# Antibody substitutions against a Planctomycetaceae leucine-rich repeat protein

The target is a leucine-rich repeat protein from a Planctomycetaceae bacterium, present as two copies.

Target sequence: MTAVLLKGSRVGDETVATLHETPNIEALDLSDTLVTDESLQIIGGMAQLRILFLDRSNVSGVDLSDLGKLTRLQYLGVTVLGLTEDARAELQRQLPEVSISDD

Starting antibody Fv, numbered sequentially along each chain: VH: QVQLQQSGAELVKPGASVKLSCKASGYDFTYHYMQWVKQRPGQGLEWIGEIRPIFGSTNYNQKFKGKATLTVDTSSSTAYMQLSSLTSEDSAVYYCANDRTRSSYWGQGTTLTVSS VL: DVVMTQTPLSLPVSLGDQASISCRSSQSLQMLNGENYLHWYLQKPGQSPKLLIYKASNRASGVPDRFSGSGSGTDFTLKISRVEAEDLGVYFCSQSLTSPRTFGGGTKLEIK

All structures and binding outcomes here come from computation, and none from experiment.

## The first loops of both chains

The first mutant combines heavy-chain Y31K in CDR-H1 with light-chain Y37P in CDR-L1, and predicted affinity falls sharply. Heavy-chain Y31 lies against target I51 and Y75, while light-chain Y37 covers target V80. The lysine instead hydrogen-bonds to target S99, the proline loses contact, and the antibody shifts, breaking its salt bridges to target D55 and R56. Losing either aromatic ring could be responsible. The starting design remains the reference.

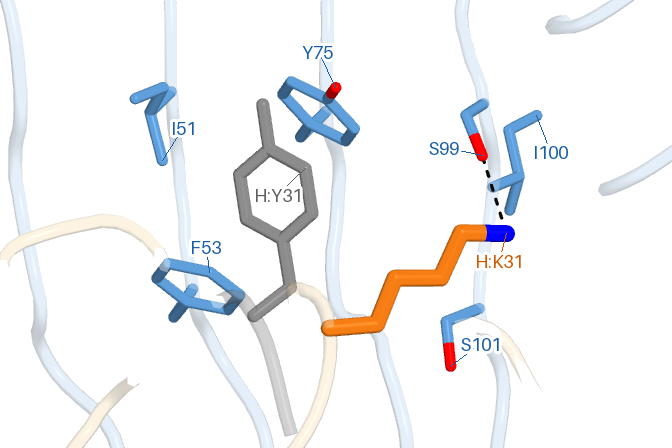
Heavy-chain Y31K near target I51, Y75 and S99, with the old side chain gray, the new one orange and target residues blue. Dashes in these pictures mark polar contacts in a single prediction; the description keeps to bonds found in a majority of the models.

With light-chain M31I in CDR-L1 and S99A in CDR-L3, predicted affinity rises. The methionine rests on target V80, whereas the isoleucine only grazes target L81 and G82. Light-chain position 99 makes no lasting contact either way. In CDR-H2, heavy-chain F55 moves from target D29 and F53 toward M1. These contacts do not clearly explain the gain, but both substitutions enter the reference.

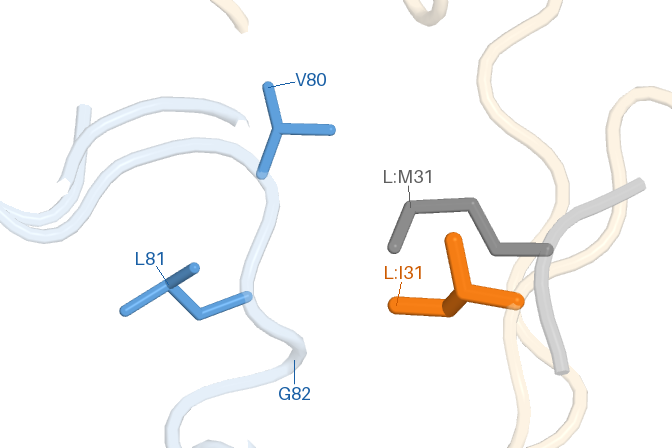
Light-chain M31I beside target V80, L81 and G82.

## The strand face and the target's ends

Pairing heavy-chain I54Q in CDR-H2 with light-chain N33D in CDR-L1 makes the modelled interaction much weaker. In the reference, the isoleucine sits against target F53 and the asparagine hydrogen-bonds to the backbone of target G82. The mutant cannot be placed reliably, so its contacts are unknown. A polar amide may suit the aromatic surface poorly, or aspartate may fail to replace asparagine as a hydrogen-bond donor.

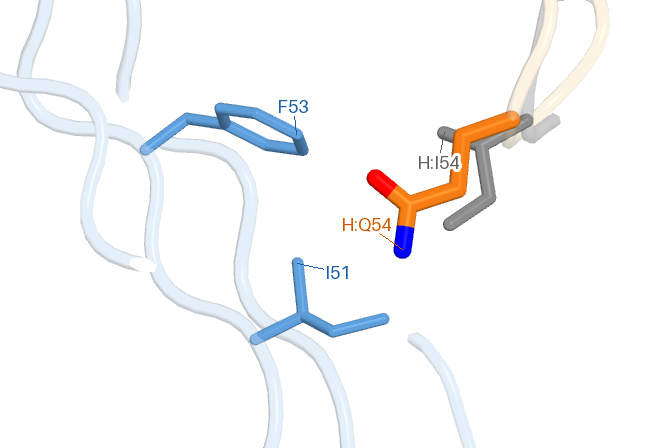
Heavy-chain I54Q, laid onto the reference pose, near target I51 and F53.

Predicted affinity also decreases steeply with heavy-chain H32L in CDR-H1 and R102H in CDR-H3. Histidine and leucine at position 32 both just skim target Y75 and S101. At position 102, histidine keeps the contacts with target D103 but loses the arginine's salt bridge to target D102. A shorter, mostly neutral side chain is plausibly a poor match for this acidic tail, though the leucine may contribute too.

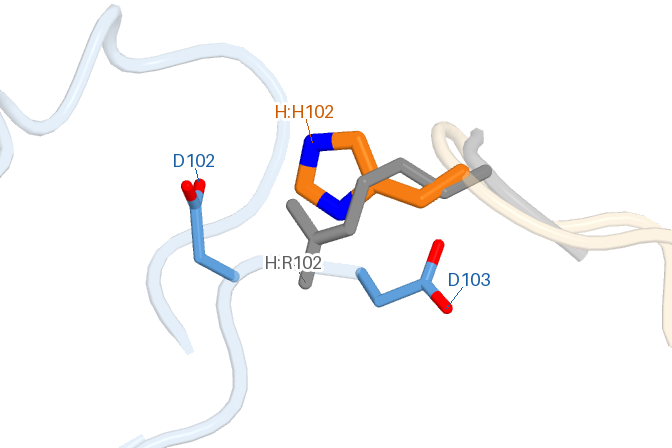
Heavy-chain R102H beside target D102 and D103.

Next come heavy-chain H32R and light-chain L32R, in CDR-H1 and CDR-L1, and the modelled interaction gets stronger. Where the histidine hardly reaches, the heavy-chain arginine hydrogen-bonds to target S101 and the backbone of D103. The light-chain arginine replaces a leucine with no stable contact and bonds to the backbone of target N58. Heavy-chain D28 also gains a hydrogen bond to target Y75. Arginine's reach and hydrogen-bond donors probably help, although the two substitutions cannot be credited separately. This becomes the reference.

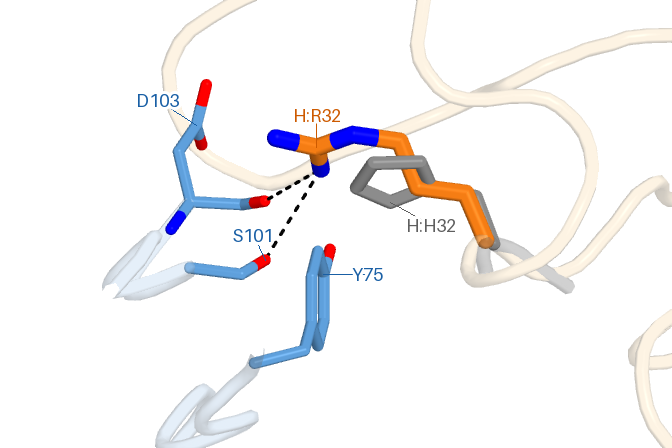
Heavy-chain H32R with target Y75, S101 and D103.

## Nonpolar contacts in CDR-H2 and CDR-L1

Heavy-chain I54V alone lowers predicted affinity. In this reference, the isoleucine spans target I51 and F53 on the strand face, but valine, one carbon smaller, reaches only F53. Neighboring heavy-chain F55 slides from target M1 and A3 toward D29 and F53. The extra carbon seems to help fill this patch and position the loop, so isoleucine stays.

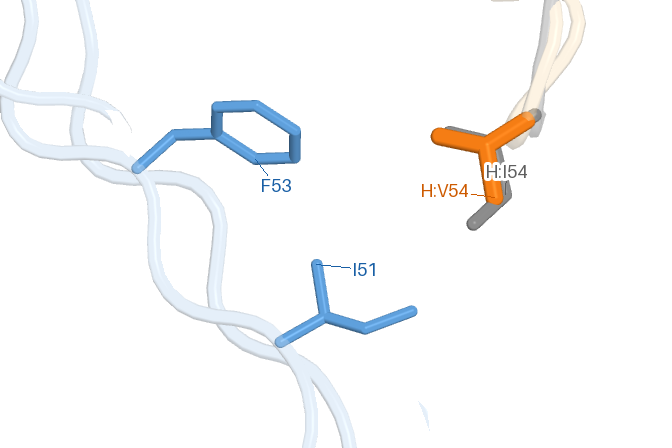
Heavy-chain I54V against target I51 and F53.

Light-chain Y37F leaves predicted affinity essentially unchanged. Both rings lie against target V80, which suggests that this CDR-L1 position supplies nonpolar surface and its hydroxyl adds little. The reference keeps tyrosine.

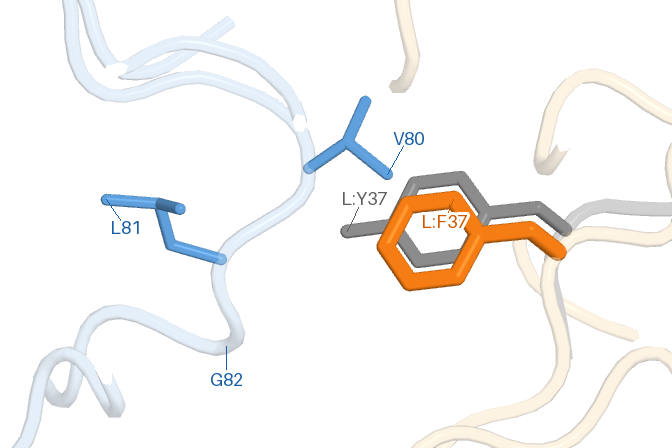
Light-chain Y37F near target V80, L81 and G82.

For heavy-chain D28Y in CDR-H1 plus F55V in CDR-H2, the modelled interaction gets far weaker. The tyrosine loses the aspartate's hydrogen bond to target Y75 and finds no other partner. The phenylalanine covers target M1, A3, L5 and A27, of which valine retains only L5. Small target side chains leave room for a broad ring here, so lost coverage is a likely cause, though the missing hydrogen bond may also count.

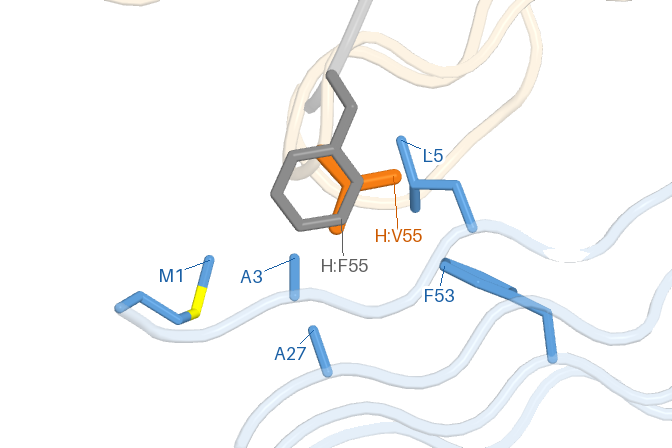
Heavy-chain F55V with target M1, A3, L5, A27 and F53.

## Heavy-chain polar contacts

A large decrease in predicted affinity follows heavy-chain R32Y and Y33I, adjacent in CDR-H1. The new tyrosine leans on target Y75 and hydrogen-bonds to target S99, giving up the arginine's bonds to target S101 and D103. The isoleucine loses the old tyrosine's faint contact with target K7 and R56. The salt bridge from heavy-chain E50 to target R56 disappears too. The new contacts apparently cannot repay this disruption, and neither substitution is kept.

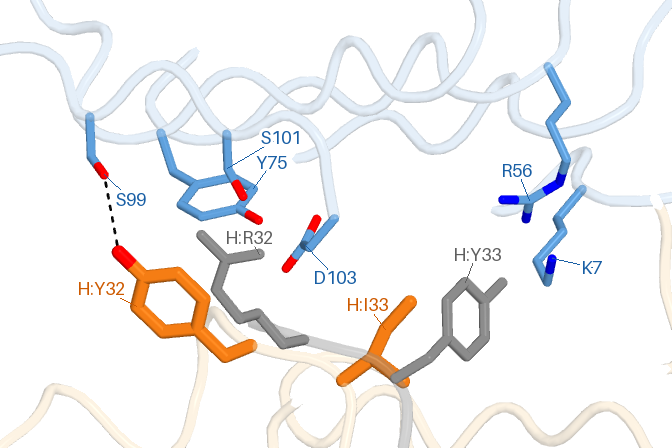
Heavy-chain R32Y and Y33I among target K7, R56, Y75, S99, S101 and D103.

With heavy-chain R52L on its own, predicted affinity falls a long way. This CDR-H2 arginine forms salt bridges with target D29 and D55, hydrogen-bonds to target S31 and lies against target F53. Leucine preserves only the F53 contact. Nonpolar bulk therefore appears insufficient where the target's aspartates call for a positive partner, and the arginine stays.

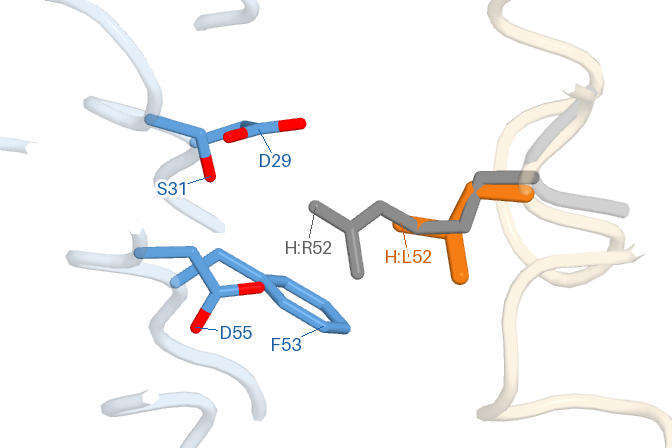
Heavy-chain R52L facing target D29, S31, F53 and D55.

## CDR-L1, CDR-H3 and the interface rim

Light-chain I31L increases predicted affinity. The isoleucine only brushes target L81 and G82, while leucine settles against L81. Next door, light-chain R32 now lies along target N58 and hydrogen-bonds to the backbone of target V59. Since the two side chains are isomers, shape is the likely explanation: branching farther from the backbone may seat CDR-L1 better. The leucine joins the reference.

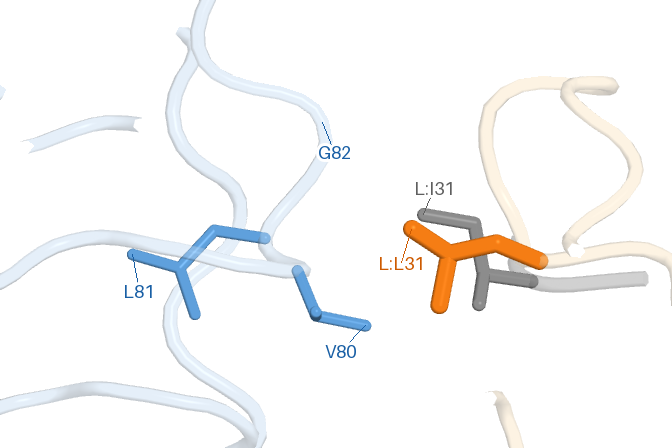
Light-chain I31L beside target V80, L81 and G82.

The modelled interaction gets weaker when heavy-chain R102Y is combined with light-chain R32L. The tyrosine keeps the CDR-H3 contacts with target D103 but cannot form the salt bridge to target D102. The leucine loses the arginine's contact with target N58 and its bonds to the target backbone at V59 and L81. Either loss could account for the decline, and both arginines remain in the reference.

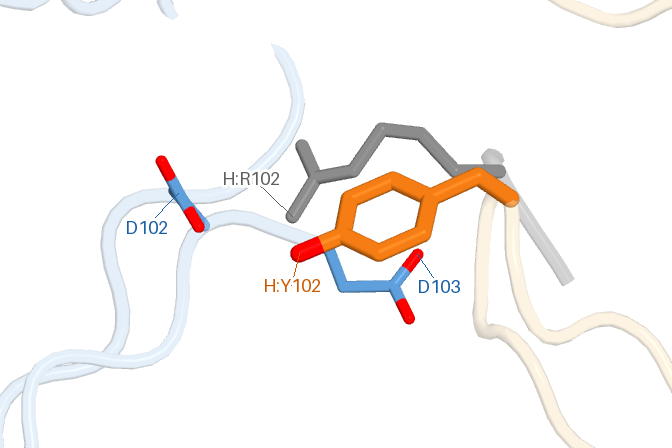
Heavy-chain R102Y next to target D102 and D103.

Predicted affinity holds steady with heavy-chain T101I in CDR-H3. The bond to target D103 comes from the antibody backbone, so it survives the swap. Isoleucine adds side-chain contact with target T79 and D103, but these polar neighbors may offer a nonpolar group little reward. Threonine is retained.

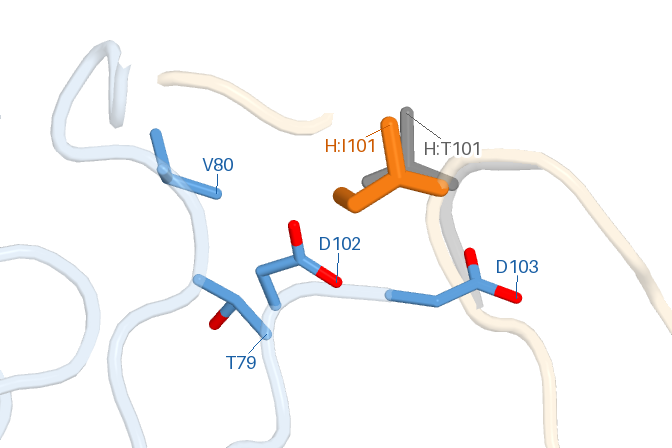
Heavy-chain T101I near target T79, V80, D102 and D103.

Heavy-chain T30A likewise makes no appreciable difference to the modelled interaction. Neither residue at this CDR-H1 position maintains contact with the target, so trimming the side chain presumably costs nothing. The reference is unchanged.

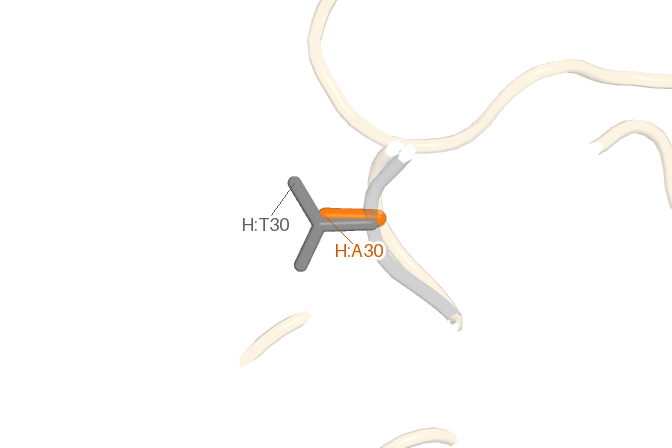
Heavy-chain T30A, with no target residue close enough to draw.

When heavy-chain R102Y comes with light-chain L31F, predicted affinity decreases greatly. The tyrosine again lacks the salt bridge to target D102. Phenylalanine touches target V80 as well as the L81 that leucine covers, yet heavy-chain E50 loses its salt bridge to target R56 and heavy-chain D28 its bond to target Y75. The larger ring may disturb the overall fit, although its effect cannot be separated from the tyrosine's.

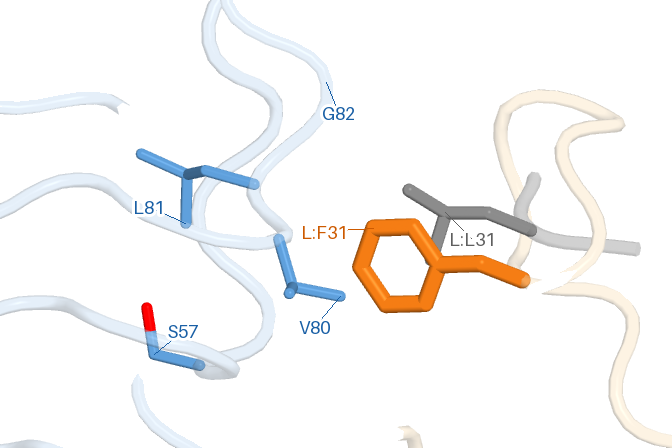
Light-chain L31F with target S57, V80, L81 and G82.

Light-chain R32N and L97F, in CDR-L1 and CDR-L3, together weaken the modelled interaction substantially. Asparagine can donate hydrogen bonds, but it keeps none of the arginine's contacts with target N58, V59 and L81, probably because it is too short. The phenylalanine loses the leucine's glancing contact with target V80. Across the interface, heavy-chain I54 leaves target F53, and heavy-chain F55 leaves target M1 and A3. The pair is dropped.

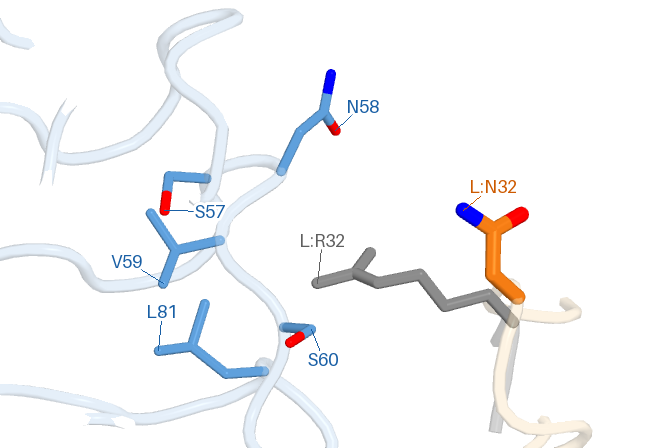
Light-chain R32N near target S57, N58, V59, S60 and L81.

With light-chain R32L and Y37F, both in CDR-L1, predicted affinity falls heavily. The phenylalanine still covers target V80, as the tyrosine does. The leucine only skims target N58 and offers no side-chain hydrogen bonds, and light-chain L31 loses its hold on target L81. Because Y37F alone is neutral in an earlier reference, removing the arginine is the likelier cause.

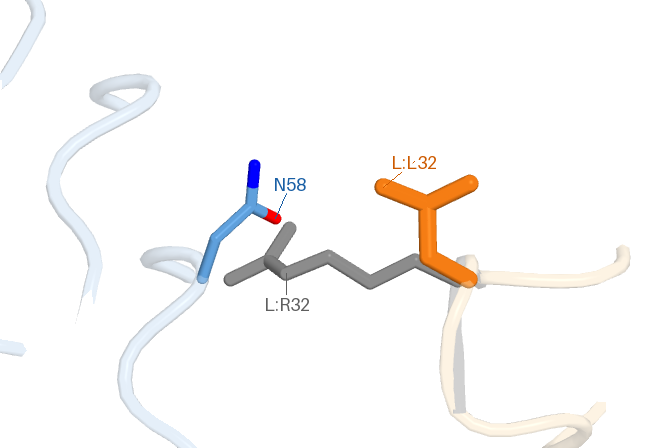
Light-chain R32L beside target N58, with the reference laid onto the mutant's pose.

## What the predictions favor

The best design is the reference established by light-chain I31L. Relative to the start, it carries heavy-chain H32R and light-chain M31L, L32R and S99A. Its predicted affinity is far higher, and its interface is modelled with confidence.

Final sequences: VH: QVQLQQSGAELVKPGASVKLSCKASGYDFTYRYMQWVKQRPGQGLEWIGEIRPIFGSTNYNQKFKGKATLTVDTSSSTAYMQLSSLTSEDSAVYYCANDRTRSSYWGQGTTLTVSS VL: DVVMTQTPLSLPVSLGDQASISCRSSQSLQLRNGENYLHWYLQKPGQSPKLLIYKASNRASGVPDRFSGSGSGTDFTLKISRVEAEDLGVYFCSQSLTAPRTFGGGTKLEIK

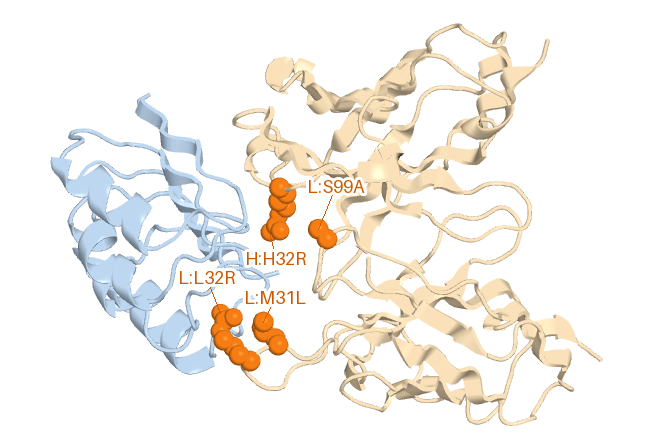
The final complex, with the target pale blue, the antibody pale orange and side chains that differ from the start as orange spheres.

The predictions favor long, positive side chains at the target's acidic groups and exposed backbone. The clearest case is heavy-chain R52, facing target D29 and D55. Paired substitutions also support heavy-chain R32 and R102 at the target's S101–D103 tail, and light-chain R32 reaching the target backbone at V59 and L81. Heavy-chain E50 supplies the opposite charge for target R56, though it is never varied.

The nonpolar patches appear to need a matching shape. Heavy-chain position 54 prefers isoleucine to valine beside target F53, and light-chain position 31 prefers leucine to isoleucine beside target L81. With less direct evidence, the models favor aromatic rings at heavy-chain 55 over target M1, A3, L5 and A27, at heavy-chain 31 against target I51 and Y75, and at light-chain 37 over target V80, where tyrosine and phenylalanine perform alike. Heavy-chain positions 30 and 101 tolerate the substitutions tried.

On these predictions, avoid neutralizing the contacting arginines, shrinking the nonpolar side chains of CDR-H2, or adding bulk simply to touch more of the target.